Mutations in a nanobody directed at a DUF6894 domain-containing protein

The surface considered here lies on a DUF6894 domain-containing protein from Rhizobium radiobacter. It takes in one face of a helix, a strand near the C-terminus, and the loops and short helical turn that flank that strand. The binder is a nanobody (VHH) of 113 residues. All structures and binding outcomes described here come from computation, and none from measurement.

Target sequence: MPRYFFHVRDAEGLSVDTEGAMLSDDERACIEAVQAAREMLAEKILKNEVVDGAEFEVVRGDGVLVAKIPLKSVVRFE

Starting nanobody sequence: QVQLVESGGGLVQPGRSLRLSCAASGYSVSDLRTAWYRQAPGKQRELVASISASGSTDYADSVKGRFTISRDNGKNTVYLQMNSLKPEDTAVYYCNVLGGEYWGQGTQVTVSS

Residues are numbered sequentially along each chain, without an antibody numbering scheme. Each trial is made on, and compared with, the best design so far, called the working design. At first this is the starting nanobody, which has no reliably modelled position on the target.

Trial 1. L98D, in CDR3, is predicted to bind worse. It exchanges a hydrophobic side chain for a short acidic one. Neither version can be placed on the target with confidence, so contacts cannot explain the loss. L98 stays.

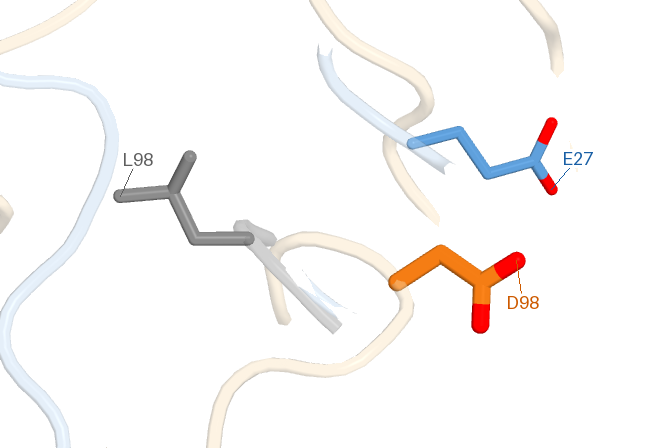
Binder mutation L98D near target E27, with the old binder laid onto the new pose; in close-ups the old side chain is gray, the new one orange and target residues blue. These views use one predicted model apiece and draw its polar contacts as dashes; the text follows the consensus of the predictions, so the two can differ.

Trial 2. S52F, in CDR2, gives a predicted loss. A small hydroxyl side chain becomes a bulky aromatic one, but the binding mode is uncertain both before and after, which leaves the cause open. The working design is unchanged.

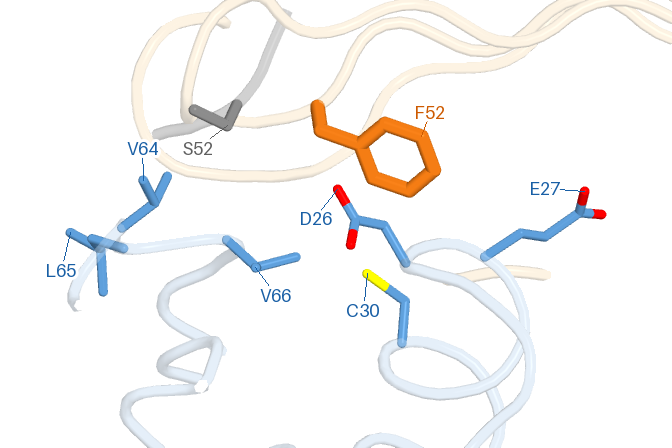
Binder mutation S52F with target D26, E27, C30, V64, L65 and V66.

Trial 3. S54D, in CDR2, is expected to enhance affinity. The nanobody now takes a well-defined position, with its D54 resting against target V64 and L65. D54 makes a main-chain hydrogen bond with target L65, and its side chain also bonds to the backbone of that residue. A short carboxylate is well suited to accepting a hydrogen bond from an exposed backbone amide, and this may fix CDR2 at the start of the target strand. S54D is carried forward.

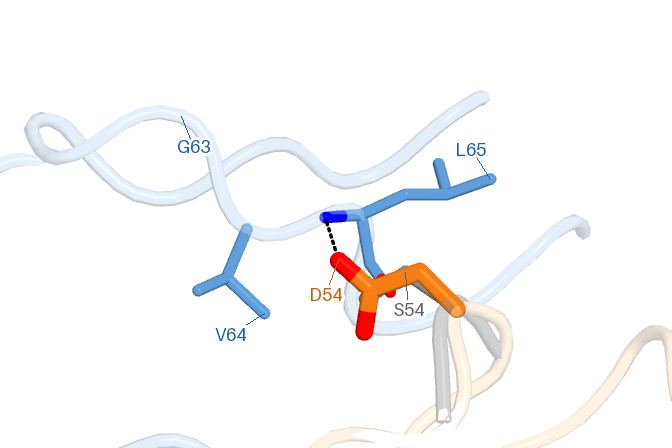
Binder mutation S54D with target G63, V64 and L65.

Trial 4. S56P, in CDR2, is expected to reduce affinity. Binder S56 only grazes target V64, yet the proline variant has no dependable placement. Proline restricts the backbone and removes an amide hydrogen, so it may distort the loop that presents binder D54. The mutation is discarded.

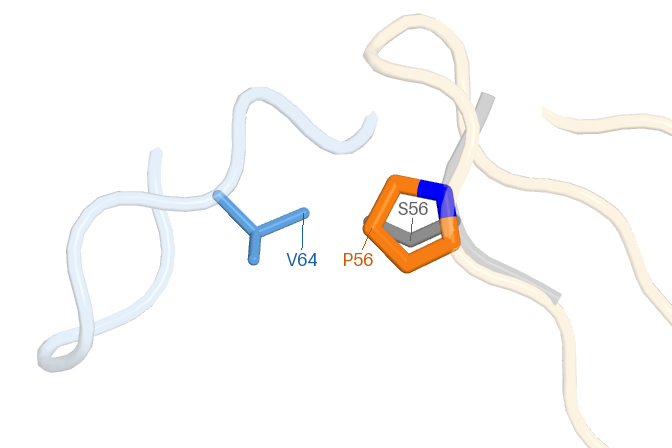
Binder mutation S56P beside target V64.

Trial 5. S52T, in CDR2, brings a predicted gain. Serine lies against target V66, whereas threonine reaches both V64 and V66. The added methyl group probably fills a little space between the two valines while the hydroxyl is preserved. Phenylalanine fares worse than serine in trial 2, which suggests that only a modest increase in size helps, although that comparison uses an earlier design. T52 joins the working design.

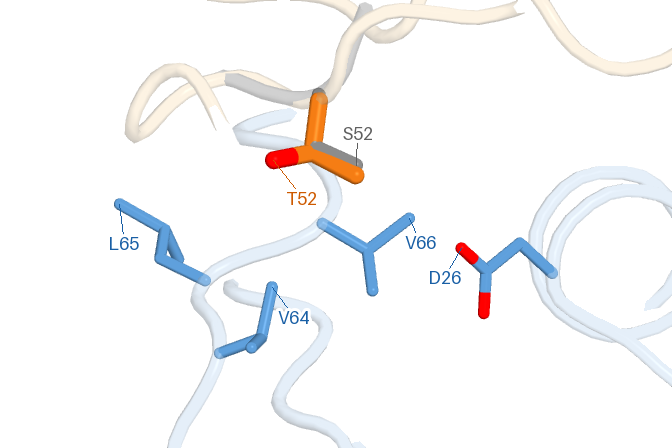
Binder mutation S52T with target D26, V64, L65 and V66.

Trial 6. With D54M, in CDR2, the nanobody is predicted to bind much worse. The aspartate touches target V64 and L65 and hydrogen-bonds to the L65 backbone; with methionine, the complex is no longer well defined. Methionine is hydrophobic like those neighbors but is a poor hydrogen-bond acceptor, so the polar interaction appears to matter more here than added nonpolar surface. D54 is retained.

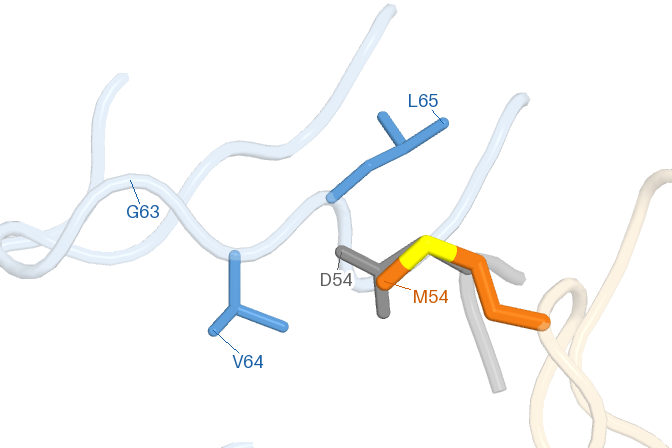
Binder mutation D54M with target G63, V64 and L65.

Trial 7. L32F, in CDR1, is predicted to bind better. The contact at this position moves from target I69 to K68, and elsewhere binder E101 loses its contact with target V34. A flat ring may sit better than leucine along this part of the strand, though the exchange of contacts does not by itself explain the gain. F32 is carried forward.

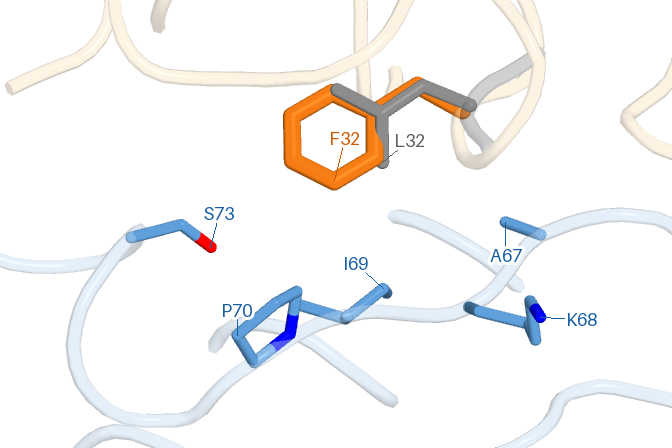
Binder mutation L32F with target A67, K68, I69, P70 and S73.

Trial 8. D54Y, in CDR2, produces a large predicted loss. The design with aspartate is held against target V64 and L65, while the tyrosine variant cannot be positioned reliably. Tyrosine can form hydrogen bonds, but its hydroxyl lies much farther from the main chain and probably cannot replace the carboxylate at the target L65 backbone. Aspartate, now favored over serine, methionine and tyrosine, stays.

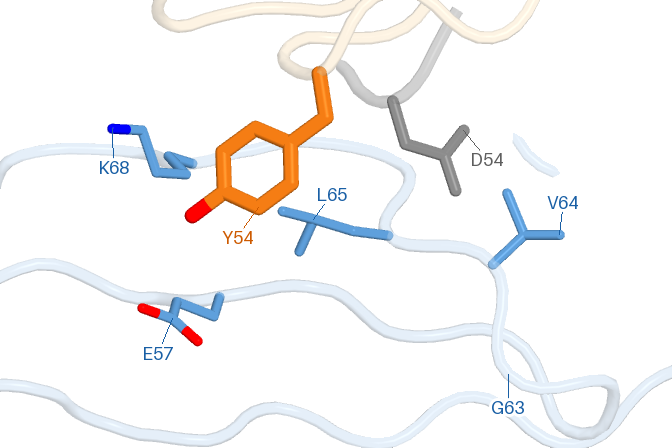
Binder mutation D54Y with target E57, G63, V64, L65 and K68.

Trial 9. D31F, in CDR1, is expected to reduce affinity sharply. Binder D31 lies against target K68, forming both a salt bridge and a main-chain hydrogen bond with it. The variant has no clear binding mode. Phenylalanine cannot pair with the lysine's charge, and its bulk may also disturb the backbone pairing. The working design keeps D31.

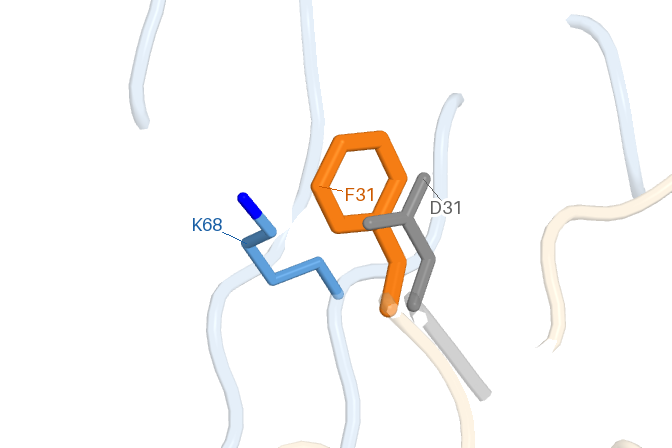
Binder mutation D31F near target K68, with the variant laid onto the earlier design's pose.

Trial 10. F32H/A53I/G99H, which alters all three CDRs, is predicted to bind far worse. In the working design, F32 contacts target K68, and G99 lightly touches target E27, C30 and I31. Binder A53 fits against target L65 and A67 while making main-chain hydrogen bonds with L65 and V66. The triple mutant cannot be placed with confidence. A branched isoleucine might crowd the backbone pairing, or either histidine might fit poorly, but the effects cannot be separated. None of the three is kept.

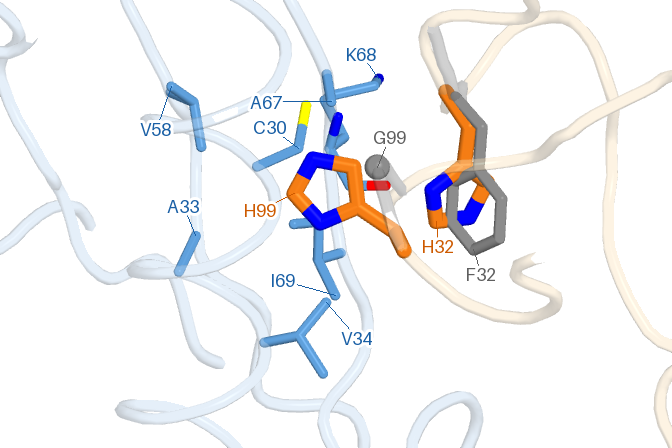
Binder mutations F32H/G99H with target C30, V34, A67, K68 and I69 among the residues drawn, the variant laid onto the earlier design's pose.

Trial 11. S56R/G99A/Y102D, spanning CDR2 and CDR3, yields a predicted gain. Binder R56 keeps the serine's contact with target V64 and adds a salt bridge to target D62, although it also approaches the like charge of target R60. Binder A99 settles against E27 and I31 of the target helix, which glycine only brushes. At binder position 102, hydrogen bonds to target R38 and the S73 backbone give way to a salt bridge with target R76. Elsewhere, binder framework residue Y37 gains contact with target E27, and binder E101 loses a salt bridge to target R38. Closer packing and new charge pairs could both contribute, and this trial cannot assign the credit. All three mutations enter the working design.

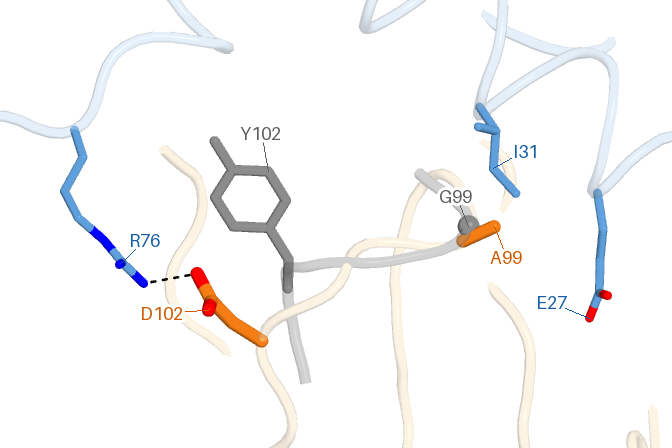
Binder mutations G99A/Y102D with target E27, I31 and R76, the old binder laid onto the new pose.

Trial 12. Y27Q, in CDR1, leads to a predicted loss. The tyrosine lies against target P70 and S73 and hydrogen-bonds to the backbone of K72 and S73. Glutamine preserves only the packing with target S73. Aromatic rings often stack well on proline, and a flexible amide probably cannot supply that surface or match the reach of the tyrosine hydroxyl. Y27 remains.

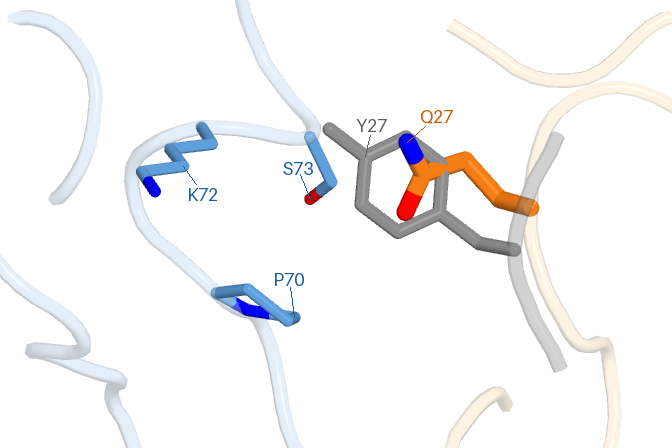
Binder mutation Y27Q with target P70, K72 and S73.

Trial 13. L98Y, in CDR3, is predicted to bind worse. Leucine contacts target C30, V34 and I69, a hydrophobic patch where helix and strand meet. Tyrosine keeps V34 and I69 and adds hydrogen bonds to the side chain and backbone of target S73, but gives up C30. The salt bridges from binder R33 to target D26 and from binder R56 to target D62 also disappear. The larger ring may shift the nanobody at a cost that the new hydrogen bonds do not repay. L98 is retained.

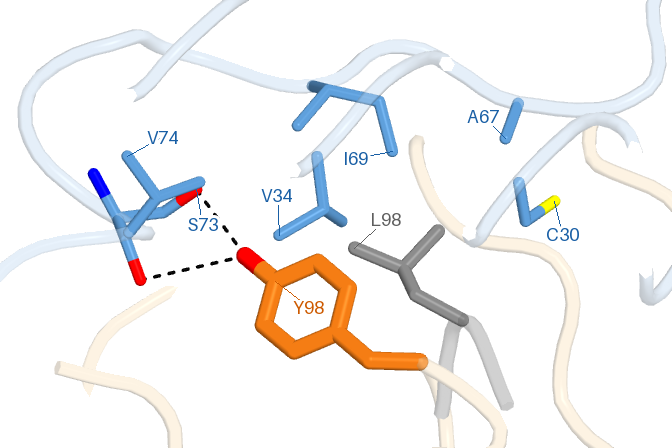
Binder mutation L98Y with target C30, V34, A67, I69, S73 and V74.

Trial 14. R33F, in CDR1, is expected to enhance affinity. Arginine contacts target D26, C30 and V66 and forms a salt bridge with D26. Phenylalanine loses the charge pair but touches the same residues and adds target E27, while binder F32 loosens its contact with target P70. Despite the acidic residues nearby, target C30 and V66 offer a nonpolar surface, and covering it with a rigid ring seems to be worth more than the salt bridge. F33 is carried forward.

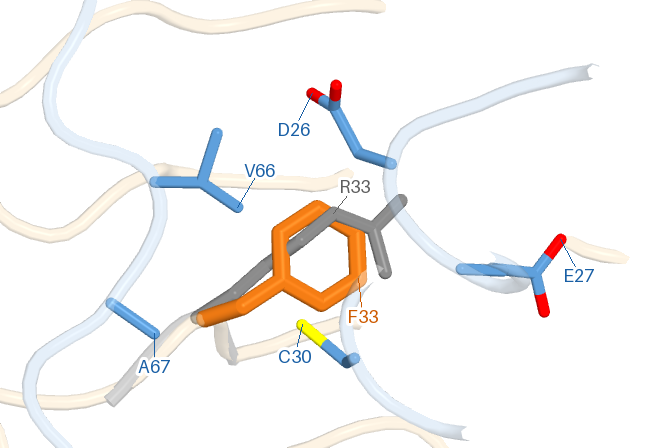
Binder mutation R33F with target D26, E27, C30, V66 and A67.

Trial 15. E101Q, in CDR3, results in a predicted loss. Neither side chain makes a persistent contact with the target, although binder Y27 loses its packing against target S73 in the variant. Direct contacts do not explain the result; the negative charge may influence loop shape or act at longer range. E101 stays.

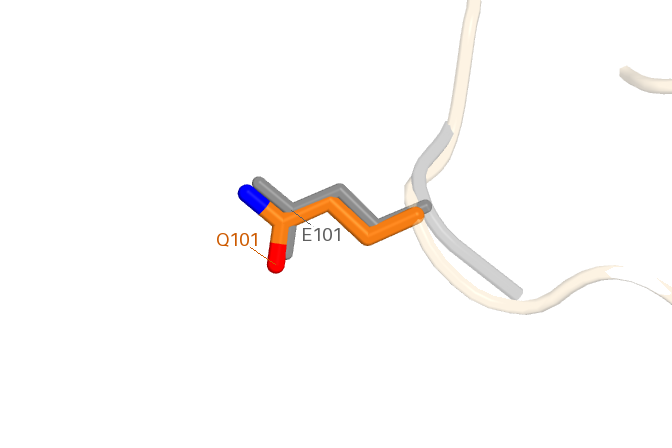
Binder mutation E101Q, with no target residue close enough to be drawn.

Trial 16. D102Y, which restores the starting residue at this CDR3 position, is expected to reduce affinity greatly. By now the aspartate makes only a glancing contact with target R76. Tyrosine hydrogen-bonds to the target S73 backbone, and binder F32, A99 and E101 gain contacts with target P70, C30 and V34, respectively. However, binder Y27 loses target P70 and S73, and binder A53 loses target A67. The tyrosine may therefore pull the interface away from more useful interactions. This reversal isolates one mutation from trial 11 and supports the value of D102 in the present design, which keeps it.

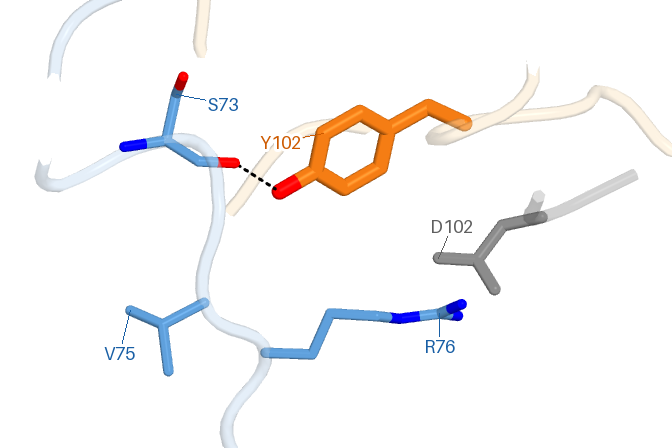
Binder mutation D102Y with target S73, V75 and R76, the old binder laid onto the new pose.

Trial 17. With A99L, in CDR3, the design is predicted to bind worse. Alanine fits against target E27 and I31, whereas leucine leaves both and makes a hydrogen bond from its backbone to target R38. The adjacent binder L98 moves off target V34 and I69 and onto E27, and binder Y27 loses target S73. The larger side chain apparently does not fit against the helix and displaces CDR3 from the hydrophobic patch. A99 is retained.

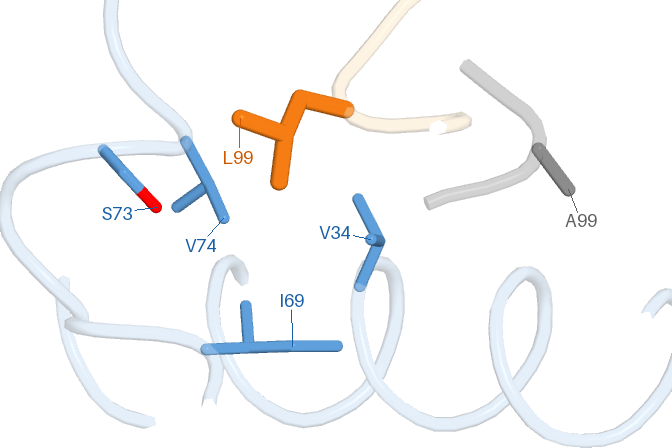
Binder mutation A99L with target V34, I69, S73 and V74, the old binder laid onto the new pose.

Trial 18. F32L/D58S/D102Y, with a mutation in each CDR, gives a large predicted loss. Binder F32 skims target V66, A67, K68, P70 and S73, and leucine skims only V66 and A67. Binder position 58 has no lasting target contact in either form. Binder Y102 again bonds to the target S73 backbone in place of the aspartate's faint contact with R76. Binder A99 gains target C30, and binder E101 gains target V34 and a salt bridge to R38, but binder A53 loses target A67 and binder L98 loses target C30 and V34. D102Y alone causes a large predicted loss in trial 16 and could account for this one, so the effects of the other two remain unknown. The set is discarded.

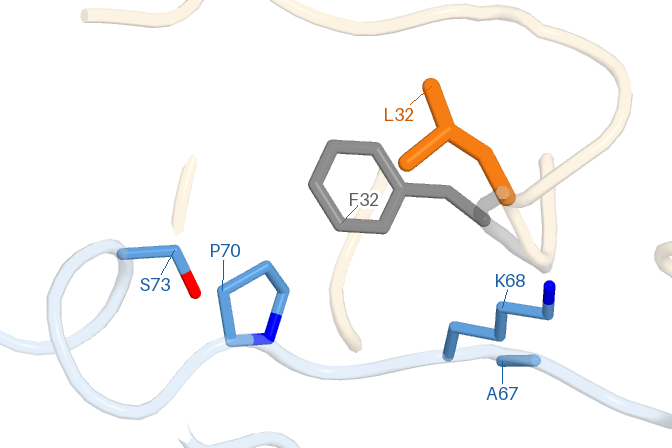
Binder mutation F32L with target A67, K68, P70 and S73.

The best design overall is the one reached in trial 14, carrying L32F/R33F/S52T/S54D/S56R/G99A/Y102D. It is predicted to bind far better than the starting nanobody, and its interface is modelled with confidence.

Final nanobody sequence: QVQLVESGGGLVQPGRSLRLSCAASGYSVSDFFTAWYRQAPGKQRELVASITADGRTDYADSVKGRFTISRDNGKNTVYLQMNSLKPEDTAVYYCNVLAGEDWGQGTQVTVSS

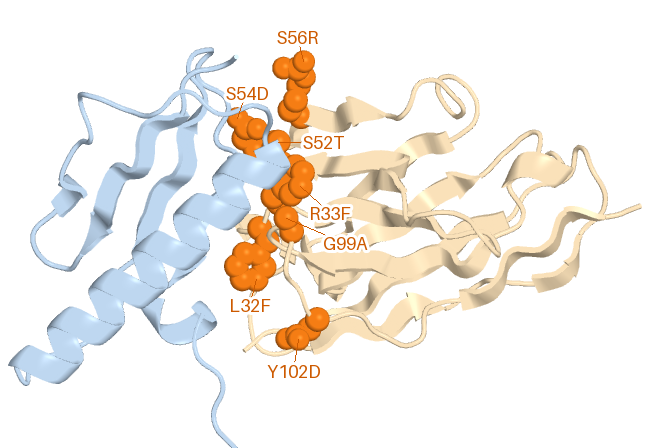
The whole final complex, with the target in pale blue, the binder in pale orange and the side chains that differ from the start as orange spheres.

The predictions favor a binder that pairs with the target backbone from L65 to K68, using the main chain of binder D31, A53 and D54. Aspartate is the preferred residue among those tried at position 54, where it also bonds to the target L65 backbone, and at position 31, opposite target K68. Threonine at binder position 52 suits target V64 and V66. Binder R56 also covers target V64, although its benefit is never tested alone.

Around this pairing, the predictions favor nonpolar side chains matched to the available space: phenylalanine at binder position 33 over target C30 and V66, leucine at 98 against target C30, V34 and I69, and alanine at 99 against target E27 and I31. Binder Y27 covers target P70 and S73, and framework Y37 hydrogen-bonds to target E27. Acidic residues are preferred at binder positions 101 and 102, and phenylalanine over leucine at 32, although all three end with little direct contact.

The substitutions to avoid, on these predictions, are bulky residues at binder positions 31, 52, 54 and 99, proline at 56, glutamine at 27 or 101, aspartate or tyrosine at 98, and tyrosine at 102. An added hydrogen bond or salt bridge is not expected to help when it comes at the expense of established packing on the target's helix and strand.